# Substitutions in a nanobody against a LysR-family DNA-binding domain

The surface that the binder covers is mostly helical: a greasy strip of alanines and leucines, edged by glutamines and by charged side chains of both signs. It belongs to a bacterial LysR-family transcriptional regulator, a type of protein that grips DNA through a helix-turn-helix domain near its start. The binder is a nanobody, a single antibody domain that reaches its target mainly through three loops, CDR1, CDR2 and CDR3.

Target sequence: MIRNELSELSAFATVAQERSFTRAAARLGMSQSALSHSMRGLEKRLGVQLLARTTRSVSPTAAGATLLQELAPALERIAHSVAETRNQRERPAGRIRLIVPRLVAQW

Starting binder: QVQLVESGGGLVQAGGSLRLSCAASGITSNIFFMAWYRQDPGKQRALVARIIGMDITVYDDSVKGRFTISRDNAKNTVHLQMNSLKPEDTAVYYCNAFDLLALELYWGQGTQVTVSS

Predicted structure:
């Protein structure tokens, strides 16, 4: 259930941000066809369309925008927790860099 | 190195307006969201507004209708237009930005906003 879902949600957020499967695939290190199949699989599993496509563009649907609004604070909390774990007792000031290859997997 | 620099803070009378700006430098990738937080003395930082991508916005209820967040992606700059300011809006305002692929959250140093009654 949750196995690849974080990777797929991260890919969805990247597509929504880039508004281009081609650019998002490049950023994710994936082929465009693999990314497109992954997004269709996510939408099928959730039972709702998250991305609207035209011949010229891709953008989030209303449901996709709502999901992005919920994802943002959740991802922020994850990033904060990882940063706190690394920095033990001292808070970072604008210079924390986290490397999480498995969350943005090249499948 | 990514750095966030806030500007536009200051002293203003109640009912007045300020525009905060936050410029991100050292970014080589897309930033998933940028946001403004504020911190009252003795309290934790609280979200004021967030912009996800270019146009998906979230506001705290206490500022909705008075504050507007906007983003200039070409310059990696986020703005907070603050209208109808109240003494309760007095706080240090912090910019943040989130790089999803790096899983990195960046913070600015803060800018003081003081609203006199």
């Amino acid at each position: 259930m949750i196995r690849n879902e974080l990777s797929e949600l991260s890919a969805f957020a990247t597509v929504a941000q880039e508004r281009s499967f081609t650019r998002a695939a490049a950023r994710l290190g994936m082929s465009q066809s693999a990314l497109s199949h992954s997004m269709r699989g996510l939408e099928k599993r959730l039972g709702v369309q998250l991305l609207a496509r035209t011949t010229r563009s891709v953008s989030p649907t209303a449901a996709g925008a709502t999901l992005l609004q919920e994802l943002a604070p959740a991802l922020e909390r994850i990033a904060h927790s990882v940063a706190e774990t690394r920095n033990q007792r001292e808070r970072p000031a604008g210079r924390i860099r986290l490397i999480v290859p498995r969350l943005v997997a090249q499948w | 190195q990514v750095q966030l620099v806030e500007s536009g803070g200051g002293l203003v009378q109640a009912g007045g307006s300020l525009r905060l700006s936050c410029a991100a430098s050292g970014i080589t990738s897309n930033i998933f969201f940028m946001a403004w937080y504020r911190q009252d003395p003795g309290k934790q930082r609280a979200l004021v507004a967030r912009i996800i991508g270019m146009d998906i916005t979230v506001y705290d209820d206490s500022v909705k209708g008075r504050f507007t967040i906007s983003r200039d992606n070409a310059k990696n700059t986020v703005h907070l237009q603050m209208n109808s300011l109240k003494p309760e809006d007095t706080a240090v305002y912090y910019c943040n930005a989130f790089d999803l692929l790096a899983l990195e959250l960046y913070w600015g140093q803060g800018t003081q906003v003081t609203v006199s009654s």

Residues are numbered sequentially along each chain. Structures and outcomes alike are computed from modelled interfaces, not measured by experiment.

In the starting model, the binder's F32 (CDR1) and L100 (CDR3) lie against the target's A13, while I52 and I56 (CDR2) cover L68 and Q69. F98 and L103 (CDR3) sit over A79, with F98 also touching L75 and L103 touching I78. Charge joins in: the binder's R50 forms a salt bridge with the target's E76, and its D55 forms one with R19. Each mutant below is compared with the parent sequence, meaning the best-ranked design so far.

## F to I at position 98, L to T at 103, Y to D at 106

Tell me plainly whether changing F to I at position 98, L to T at 103 and Y to D at 106, all in CDR3, helps or harms the binder's predicted binding.

Harms, and by a large margin; the parent sequence stays. Before the change, F98 rests on the target's L75 and A79, L103 covers I78 and A79, and Y106 has no lasting contact. Afterwards the model finds no trustworthy placement for the binder, so new contacts cannot be read. A likely reason is the lost greasy surface, since threonine is more polar than leucine, but the three substitutions cannot be separated.

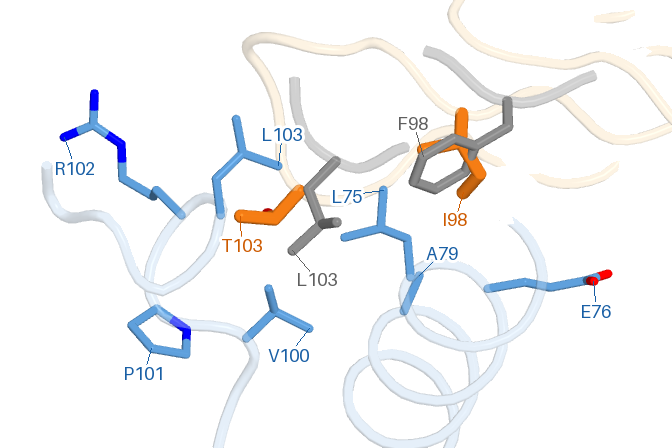
F98I and L103T in the binder, with the old side chains gray, the new ones orange and the target's residues, including L75, E76 and A79, blue. Throughout, dashed lines are the polar contacts of just the one model drawn; the description keeps to bonds found in a majority of the models.

## F to W at position 98, L to Y at 100, Y to F at 106

Is complex formation with the target predicted to be favoured or disfavoured by F to W at position 98, L to Y at 100 and Y to F at 106?

Strongly disfavoured, so the parent sequence is unchanged. W98 keeps the contacts of F98 with the target's L75 and A79. At position 100, leucine touches A13, whereas tyrosine touches T14. Position 106 has no steady contact either way. The whole binder shifts: F32 leaves A72 and L103 leaves A79, although L105 gains A79 and Y37 now rests on E76. Perhaps the added bulk in CDR3 forces the move, though which substitution is responsible stays open.

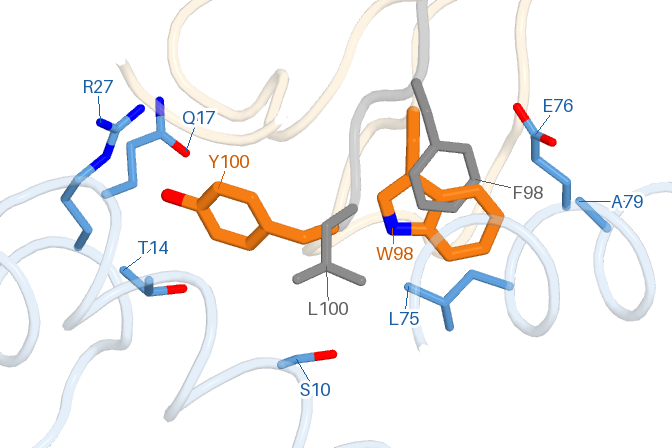
F98W and L100Y in the binder, drawn with the target's T14, L75, E76 and A79 among other residues.

## N to S at position 30, T to H at 57

Is the mutant with N to S at position 30 (CDR1) and T to H at 57 (CDR2) predicted to strengthen or weaken binding to the target?

Neither; predicted binding stays about the same, and the parent sequence is kept. N30 lies against the target's Q17. S30 instead hydrogen-bonds to E18 and touches R27. T57 only grazes Q69, and H57 has no steady contact at all. One polar contact at the rim seems to replace another, which may be why little changes.

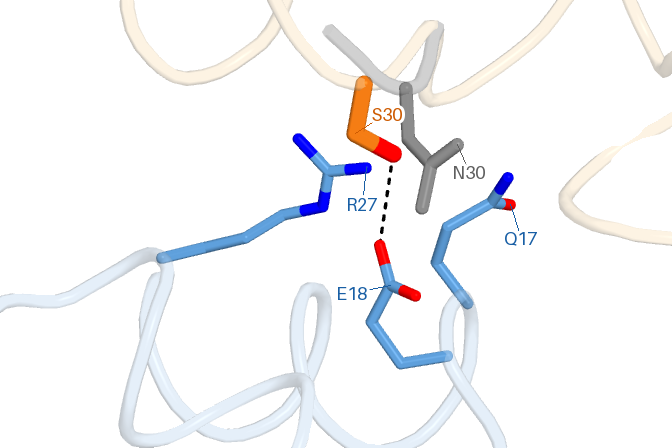
N30S in the binder, drawn with the target's Q17, E18 and R27.

## G to L at position 53, L to A at 101

Tell me plainly whether G to L at position 53 (CDR2) together with L to A at 101 (CDR3) helps or harms the binder's predicted binding.

Helps, and this mutant becomes the parent sequence. G53 has no side chain to offer and no steady contact, while L53 settles on the target's A16 and Q17. L101 rests on R27; A101 scarcely meets it. F32 also gains contact with Q17. The new greasy contact from L53 is a plausible source of the gain, but the pair is only tested together.

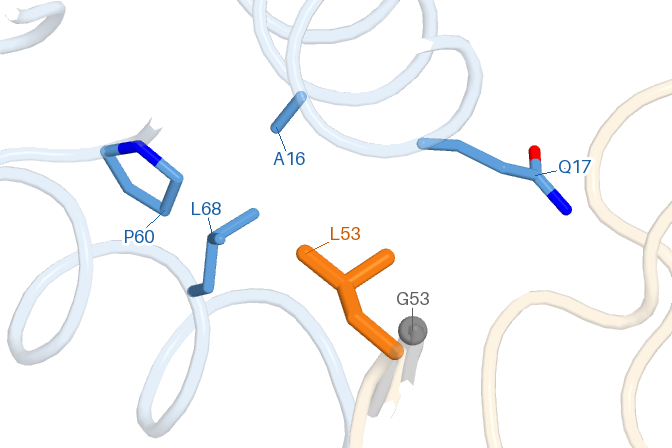
G53L in the binder, drawn with the target's A16, Q17, P60 and L68.

## F to W at position 33, V to T at 58, L to I at 103

Is complex formation with the target predicted to be favoured or disfavoured by F to W at position 33 (CDR1), V to T at 58 (CDR2) and L to I at 103 (CDR3)?

Favoured, and all three substitutions are carried forward. F33 touches the target's A72 and E76; W33 keeps both and adds L75. V58 lies on Q69, which T58 merely brushes, but the backbone of T57 now hydrogen-bonds to Q69. I103 holds the same contacts as L103, with I78 and A79. L105 gains A79, while I52 loses A72 and N96 loses its hydrogen bond to E76. Tryptophan's larger aromatic surface may help, though its share of the gain is not isolated.

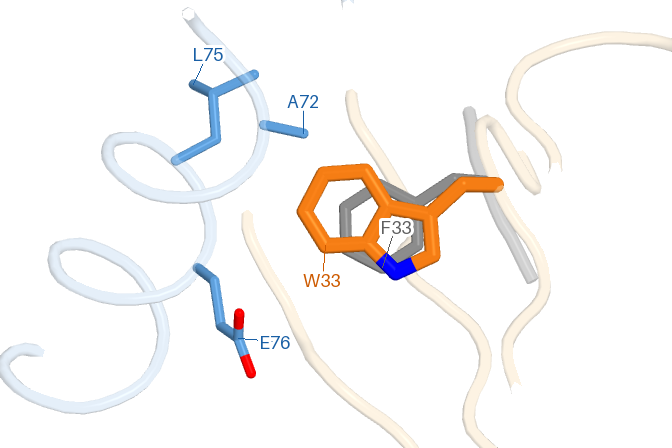
F33W in the binder, drawn with the target's A72, L75 and E76.

## F to Y at position 32, I to L at 52, L to F at 105

Is the mutant with F to Y at position 32, I to L at 52 and L to F at 105 predicted to strengthen or weaken binding to the target?

Predicted to weaken it greatly; the parent sequence stands. In the parent, F32 covers the target's A13, Q17 and L68, I52 covers L68 and Q69, and L105 touches E76 and A79. The mutant yields no dependable pose. All three substitutions alter residues already in contact, and tyrosine brings a polar hydroxyl to a largely greasy site. That may contribute, but no single change can be blamed.

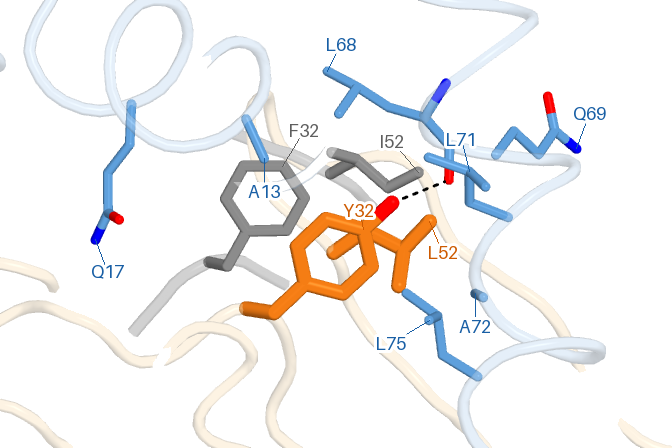
F32Y and I52L in the binder, drawn with the target's A13, Q17, L68 and Q69 among other residues.

## L to V at position 100, A to L at 101

Tell me plainly whether L to V at position 100 and A to L at 101, neighbours in CDR3, helps or harms the binder's predicted binding.

Harms, by a large margin, so neither substitution is kept. Yet contacts are mostly added. V100 keeps the target's A13 and Q17, reaches L75 and gains a backbone hydrogen bond to Q17. L101 rests on R27, which A101 scarcely meets. The one listed loss is L105's contact with E76. These contacts do not explain so poor a result.

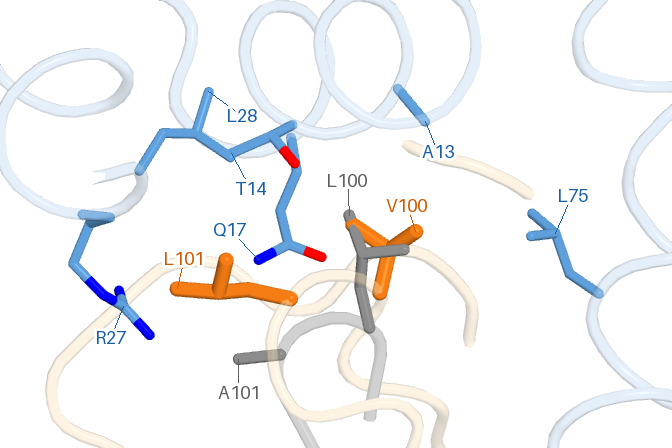
L100V and A101L in the binder, drawn with the target's A13, Q17, R27 and L75 among other residues.

## F to Y at position 98, L to K at 105

Is complex formation with the target predicted to be favoured or disfavoured by F to Y at position 98 and L to K at 105?

Strongly disfavoured, and the parent sequence remains. F98 touches the target's L75 and A79, but Y98 touches E76 instead. L105 gives up its greasy contact with A79, and K105 forms a salt bridge with E76. Nearby, I103 loses both I78 and A79. The new charge pair apparently does not repay the lost greasy contact, even with I52, I56 and T58 gaining contacts elsewhere.

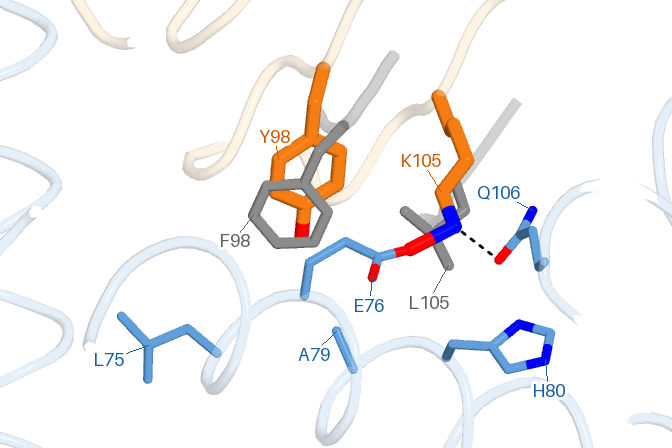
F98Y and L105K in the binder, drawn with the target's L75, E76, A79 and H80 among other residues.

## I to V at position 52, L to D at 53, T to H at 57

Is the mutant with I to V at position 52, L to D at 53 and T to H at 57, all in CDR2, predicted to strengthen or weaken binding to the target?

Predicted to weaken it greatly; the parent sequence holds. I52 touches the target's L68 and Q69, whereas V52 has only a backbone hydrogen bond to Q17. L53 leaves A16 and Q17, and D53 pairs with R19 through a salt bridge, as does D55. H57 keeps the backbone hydrogen bond of T57 to Q69. L100 also loses A13. It seems that charge at R19 does not make up for greasy surface lost in CDR2.

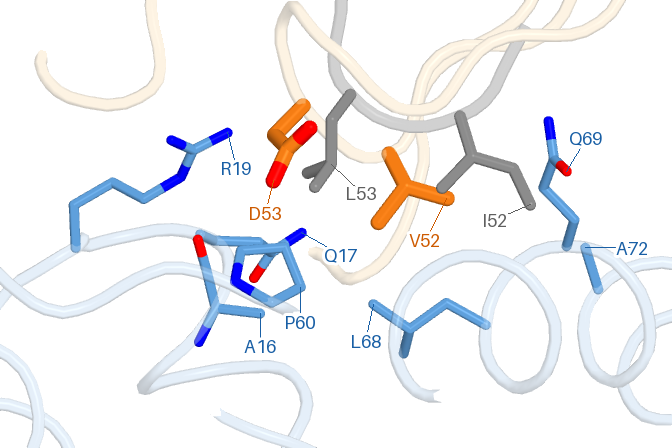
I52V and L53D in the binder, drawn with the target's A16, Q17, R19, L68 and Q69 among other residues.

## L to I at position 53, I to F at 56, L to Q at 100

Tell me plainly whether L to I at position 53, I to F at 56 and L to Q at 100 helps or harms the binder's predicted binding.

Harms, by a large margin; the parent sequence is retained. There, L53 covers the target's A16 and Q17, I56 covers A65 and Q69, and L100 touches A13 and Q17. With all three replaced, the model no longer gives a believable complex. The added bulk of F56 or the polarity of Q100 could be at fault, but the combination does not say which.

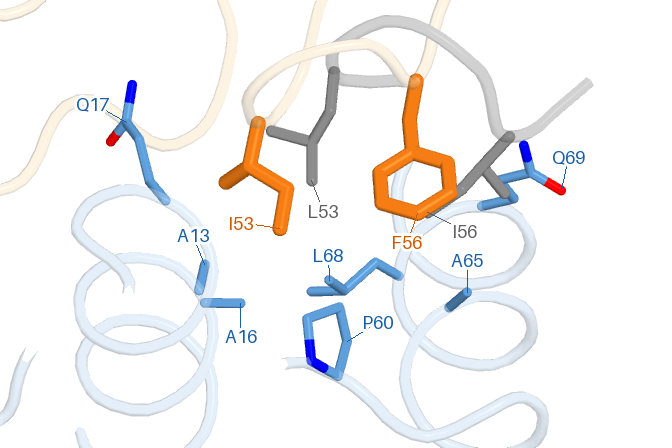
L53I and I56F in the binder, drawn with the target's A16, Q17, A65 and Q69 among other residues.

## F to L at position 98, L to Y at 100

Is complex formation with the target predicted to be favoured or disfavoured by F to L at position 98 and L to Y at 100?

Disfavoured, plainly, so the parent sequence is not replaced. F98 touches the target's L75 and A79; L98 keeps L75 but trades A79 for E76. L100 touches A13 and Q17, and Y100 touches A13 and T14. The binder shifts, F32 loses A13 and Q17, and W33 swaps L75 for A13 and L68. Tyrosine's size may disturb the fit around A13, though L98 could share the blame.

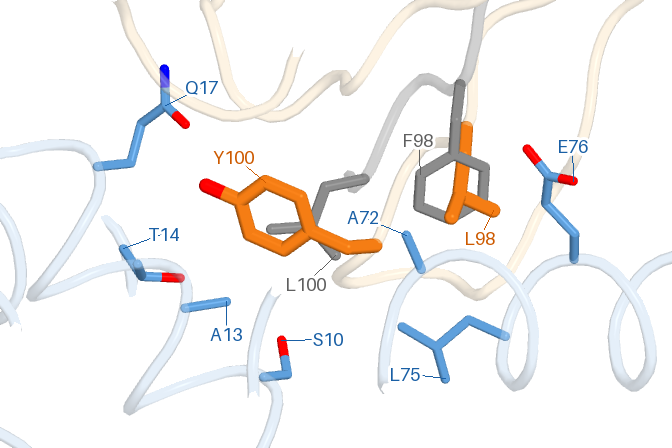
F98L and L100Y in the binder, drawn with the target's A13, T14, Q17, L75 and E76 among other residues.

## S to R at position 29, M to E at 54, D to S at 55

Is the mutant with S to R at position 29 (CDR1), M to E at 54 and D to S at 55 (both CDR2) predicted to strengthen or weaken binding to the target?

Predicted to strengthen it, and it becomes the new parent sequence. None of the three original residues has a steady contact in the current parent. R29 just reaches the target's Q17, E54 just reaches R19, and S55 touches nothing lasting. Glutamate's negative charge suits the positive R19, but contacts this faint do not really account for the gain.

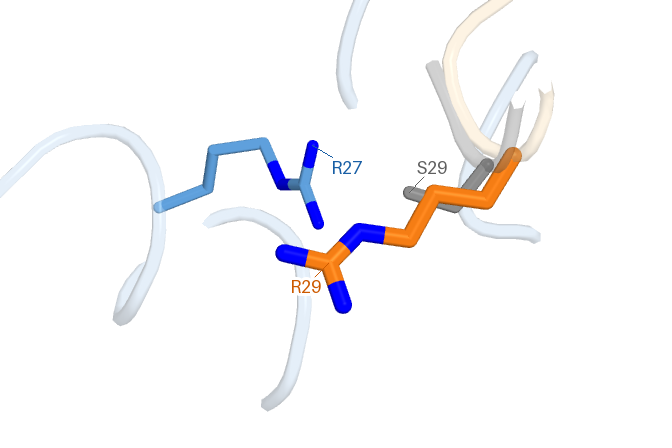
S29R in the binder, drawn with the target's R27.

## E to T at position 54, A to V at 101

Tell me plainly whether E to T at position 54 and A to V at 101 helps or harms the binder's predicted binding.

Harms, by a large margin; E54 and A101 stay in the parent sequence. E54 has a marginal contact with the target's R19, and T54 has none. V101 rests on R27 more fully than A101 does. So one faint contact goes and one firmer contact arrives, which leaves the size of the loss unexplained.

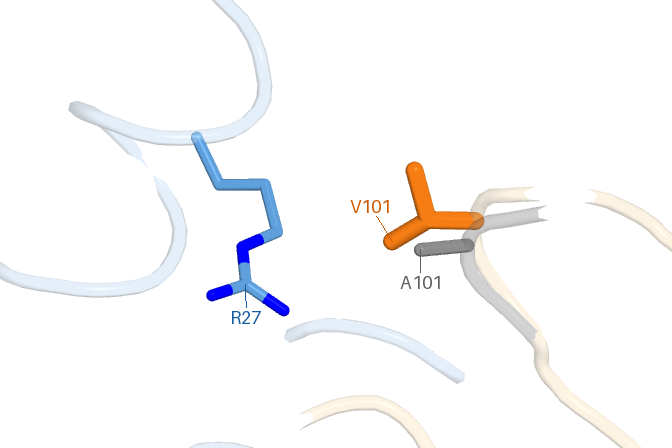
A101V in the binder, drawn with the target's R27.

## R to H at position 50, I to F at 52, L to W at 100

Is complex formation with the target predicted to be favoured or disfavoured by R to H at position 50, I to F at 52 and L to W at 100?

Strongly disfavoured, leaving the parent sequence in place. R50 touches the target's A72 and forms a salt bridge with E76, I52 covers L68 and Q69, and L100 touches A13 and T14. The mutant has no pose worth trusting. Histidine carries positive charge less dependably than arginine, so a weakened partner for E76 is one possible cause, alongside two bulkier aromatic side chains.

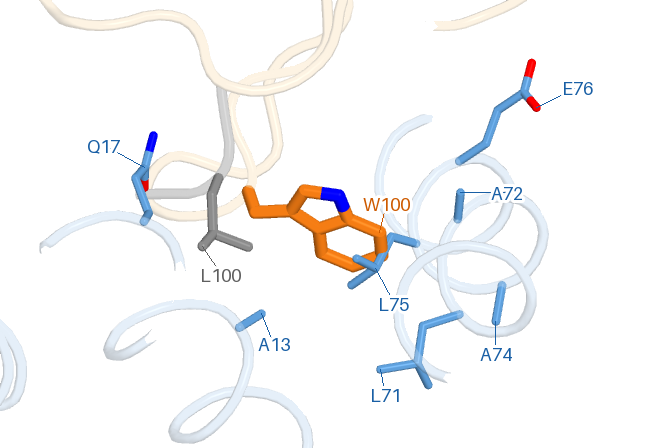
L100W in the binder, with the mutant laid onto the earlier design's pose and drawn with the target's A13, Q17, A72 and L75 among other residues.

## I to W at position 31, L to S at 100

Is the mutant with I to W at position 31 (CDR1) and L to S at 100 (CDR3) predicted to strengthen or weaken binding to the target?

Predicted to strengthen it, so both substitutions join the parent sequence. I31 has a backbone hydrogen bond to the target's Q17, while W31 only skims that residue. L100 touches A13 and T14. S100 still touches A13, and its side chain hydrogen-bonds to T14 and to the backbone of S10 and T14; its own backbone bonds to Q17. N30 and F32 gain contacts too, although W33 loses L75 and I52 loses L68. Serine is small and can hydrogen-bond where leucine's side chain cannot, a likely but unisolated reason.

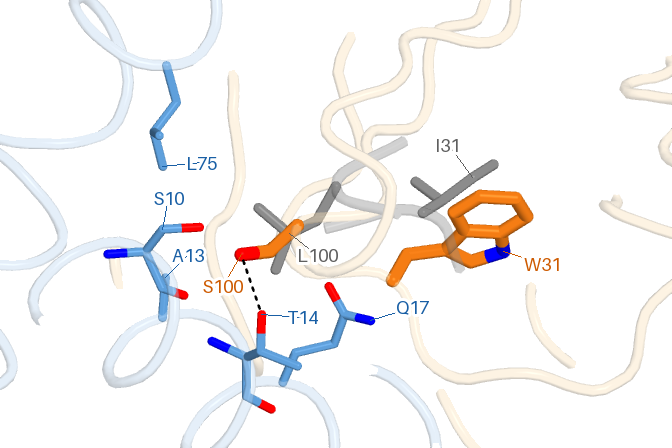
I31W and L100S in the binder, drawn with the target's S10, A13, T14, Q17 and L75.

## F to N at position 32, R to N at 50, L to T at 53

Tell me plainly whether F to N at position 32, R to N at 50 and L to T at 53 helps or harms the binder's predicted binding.

Harms, by a large margin; the parent sequence stands. F32 covers the target's A13, Q17 and L68, but N32 only brushes Q17. R50's salt bridge with E76 gives way to slight contacts from N50. L53 lies on A16 and P60, and T53 hardly meets A16. The pose shifts, and N30 loses its contacts with Q17 and E18. Swapping greasy and charged side chains for small polar ones probably costs a good deal, though the shares are unknown.

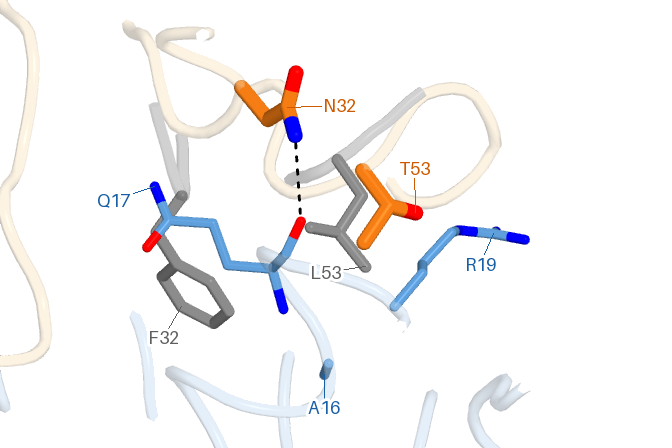
F32N and L53T, with the old binder laid onto the new pose and drawn with the target's A16, Q17 and R19.

## R to P at position 29, R to K at 50, T to S at 57

Is complex formation with the target predicted to be favoured or disfavoured by R to P at position 29, R to K at 50 and T to S at 57?

Strongly disfavoured, and the parent sequence is kept. R29 sits near the target's R27, a like charge, and P29 has no steady contact. K50 preserves the salt bridge with E76 but loses R50's contact with A72. T57 grazes Q69, and S57 does not. Removing a like charge does not rescue this mutant; the lost contact at A72 may matter, but three changes arrive together.

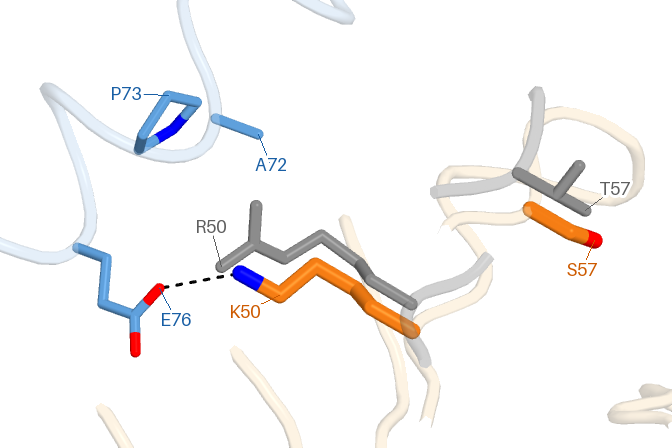
R50K and T57S in the binder, drawn with the target's A72, P73 and E76.

## The overall best design

The best design is the parent sequence that carries I31W and L100S on top of the earlier accepted substitutions. It is predicted to be far better than the starting binder, with a confidently modelled interface.

Final binder: QVQLVESGGGLVQAGGSLRLSCAASGITRNWFWMAWYRQDPGKQRALVARIILESITTYDDSVKGRFTISRDNAKNTVHLQMNSLKPEDTAVYYCNAFDSAAIELYWGQGTQVTVSS

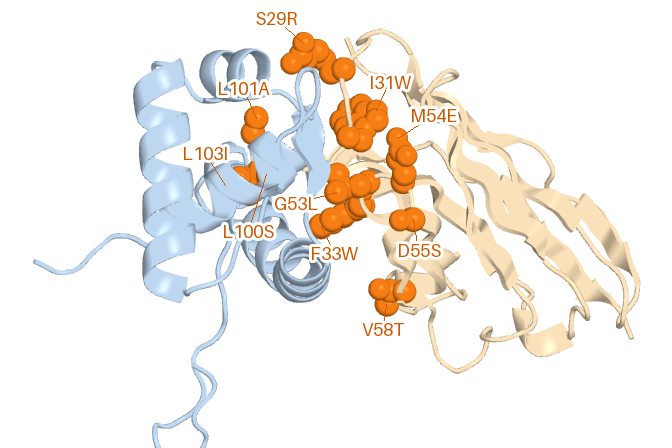
The whole final complex, with the target pale blue, the binder pale orange and the side chains that differ from the start shown as orange spheres.

## What this target wants from a binder

The predictions favor a greasy core bordered by a few well-placed polar contacts. In CDR1, F32 covers the target's A13, Q17 and L68, and both replacements tried, tyrosine and asparagine, come with large losses. Tryptophan at 33, over A72 and E76, arrives with a gain. In CDR2, leucine at 53 and isoleucine at 52 and 56 are the side chains to keep; every later replacement there sits in a losing mutant, always with company.

Arginine at 50 is favored for joining E76 while resting on A72. Histidine, asparagine and lysine all appear in mutants that fare far worse, so charge alone may not be enough.

In CDR3, phenylalanine at 98 is the safest choice beside L75: isoleucine, leucine, tyrosine and tryptophan all accompany losses. Position 100 seems to want something small that can hydrogen-bond near S10, T14 and Q17. Serine comes with a gain, whereas tyrosine, tryptophan, glutamine and valine do not. Alanine at 101 is preferable to leucine or valine, even though those touch R27 more. A greasy residue suits 103 and 105, near A79.

What to avoid is trading greasy surface for a new salt bridge, as the mutants with D53 and K105 do, or crowding CDR3 with large aromatics at 100. The rim is less clear. Position 30 tolerates serine in the one mutant that tests it, and the gain with R29, E54 and S55 has no firm explanation in the contacts. Because every mutant combines substitutions, these are leanings for each position, not proofs.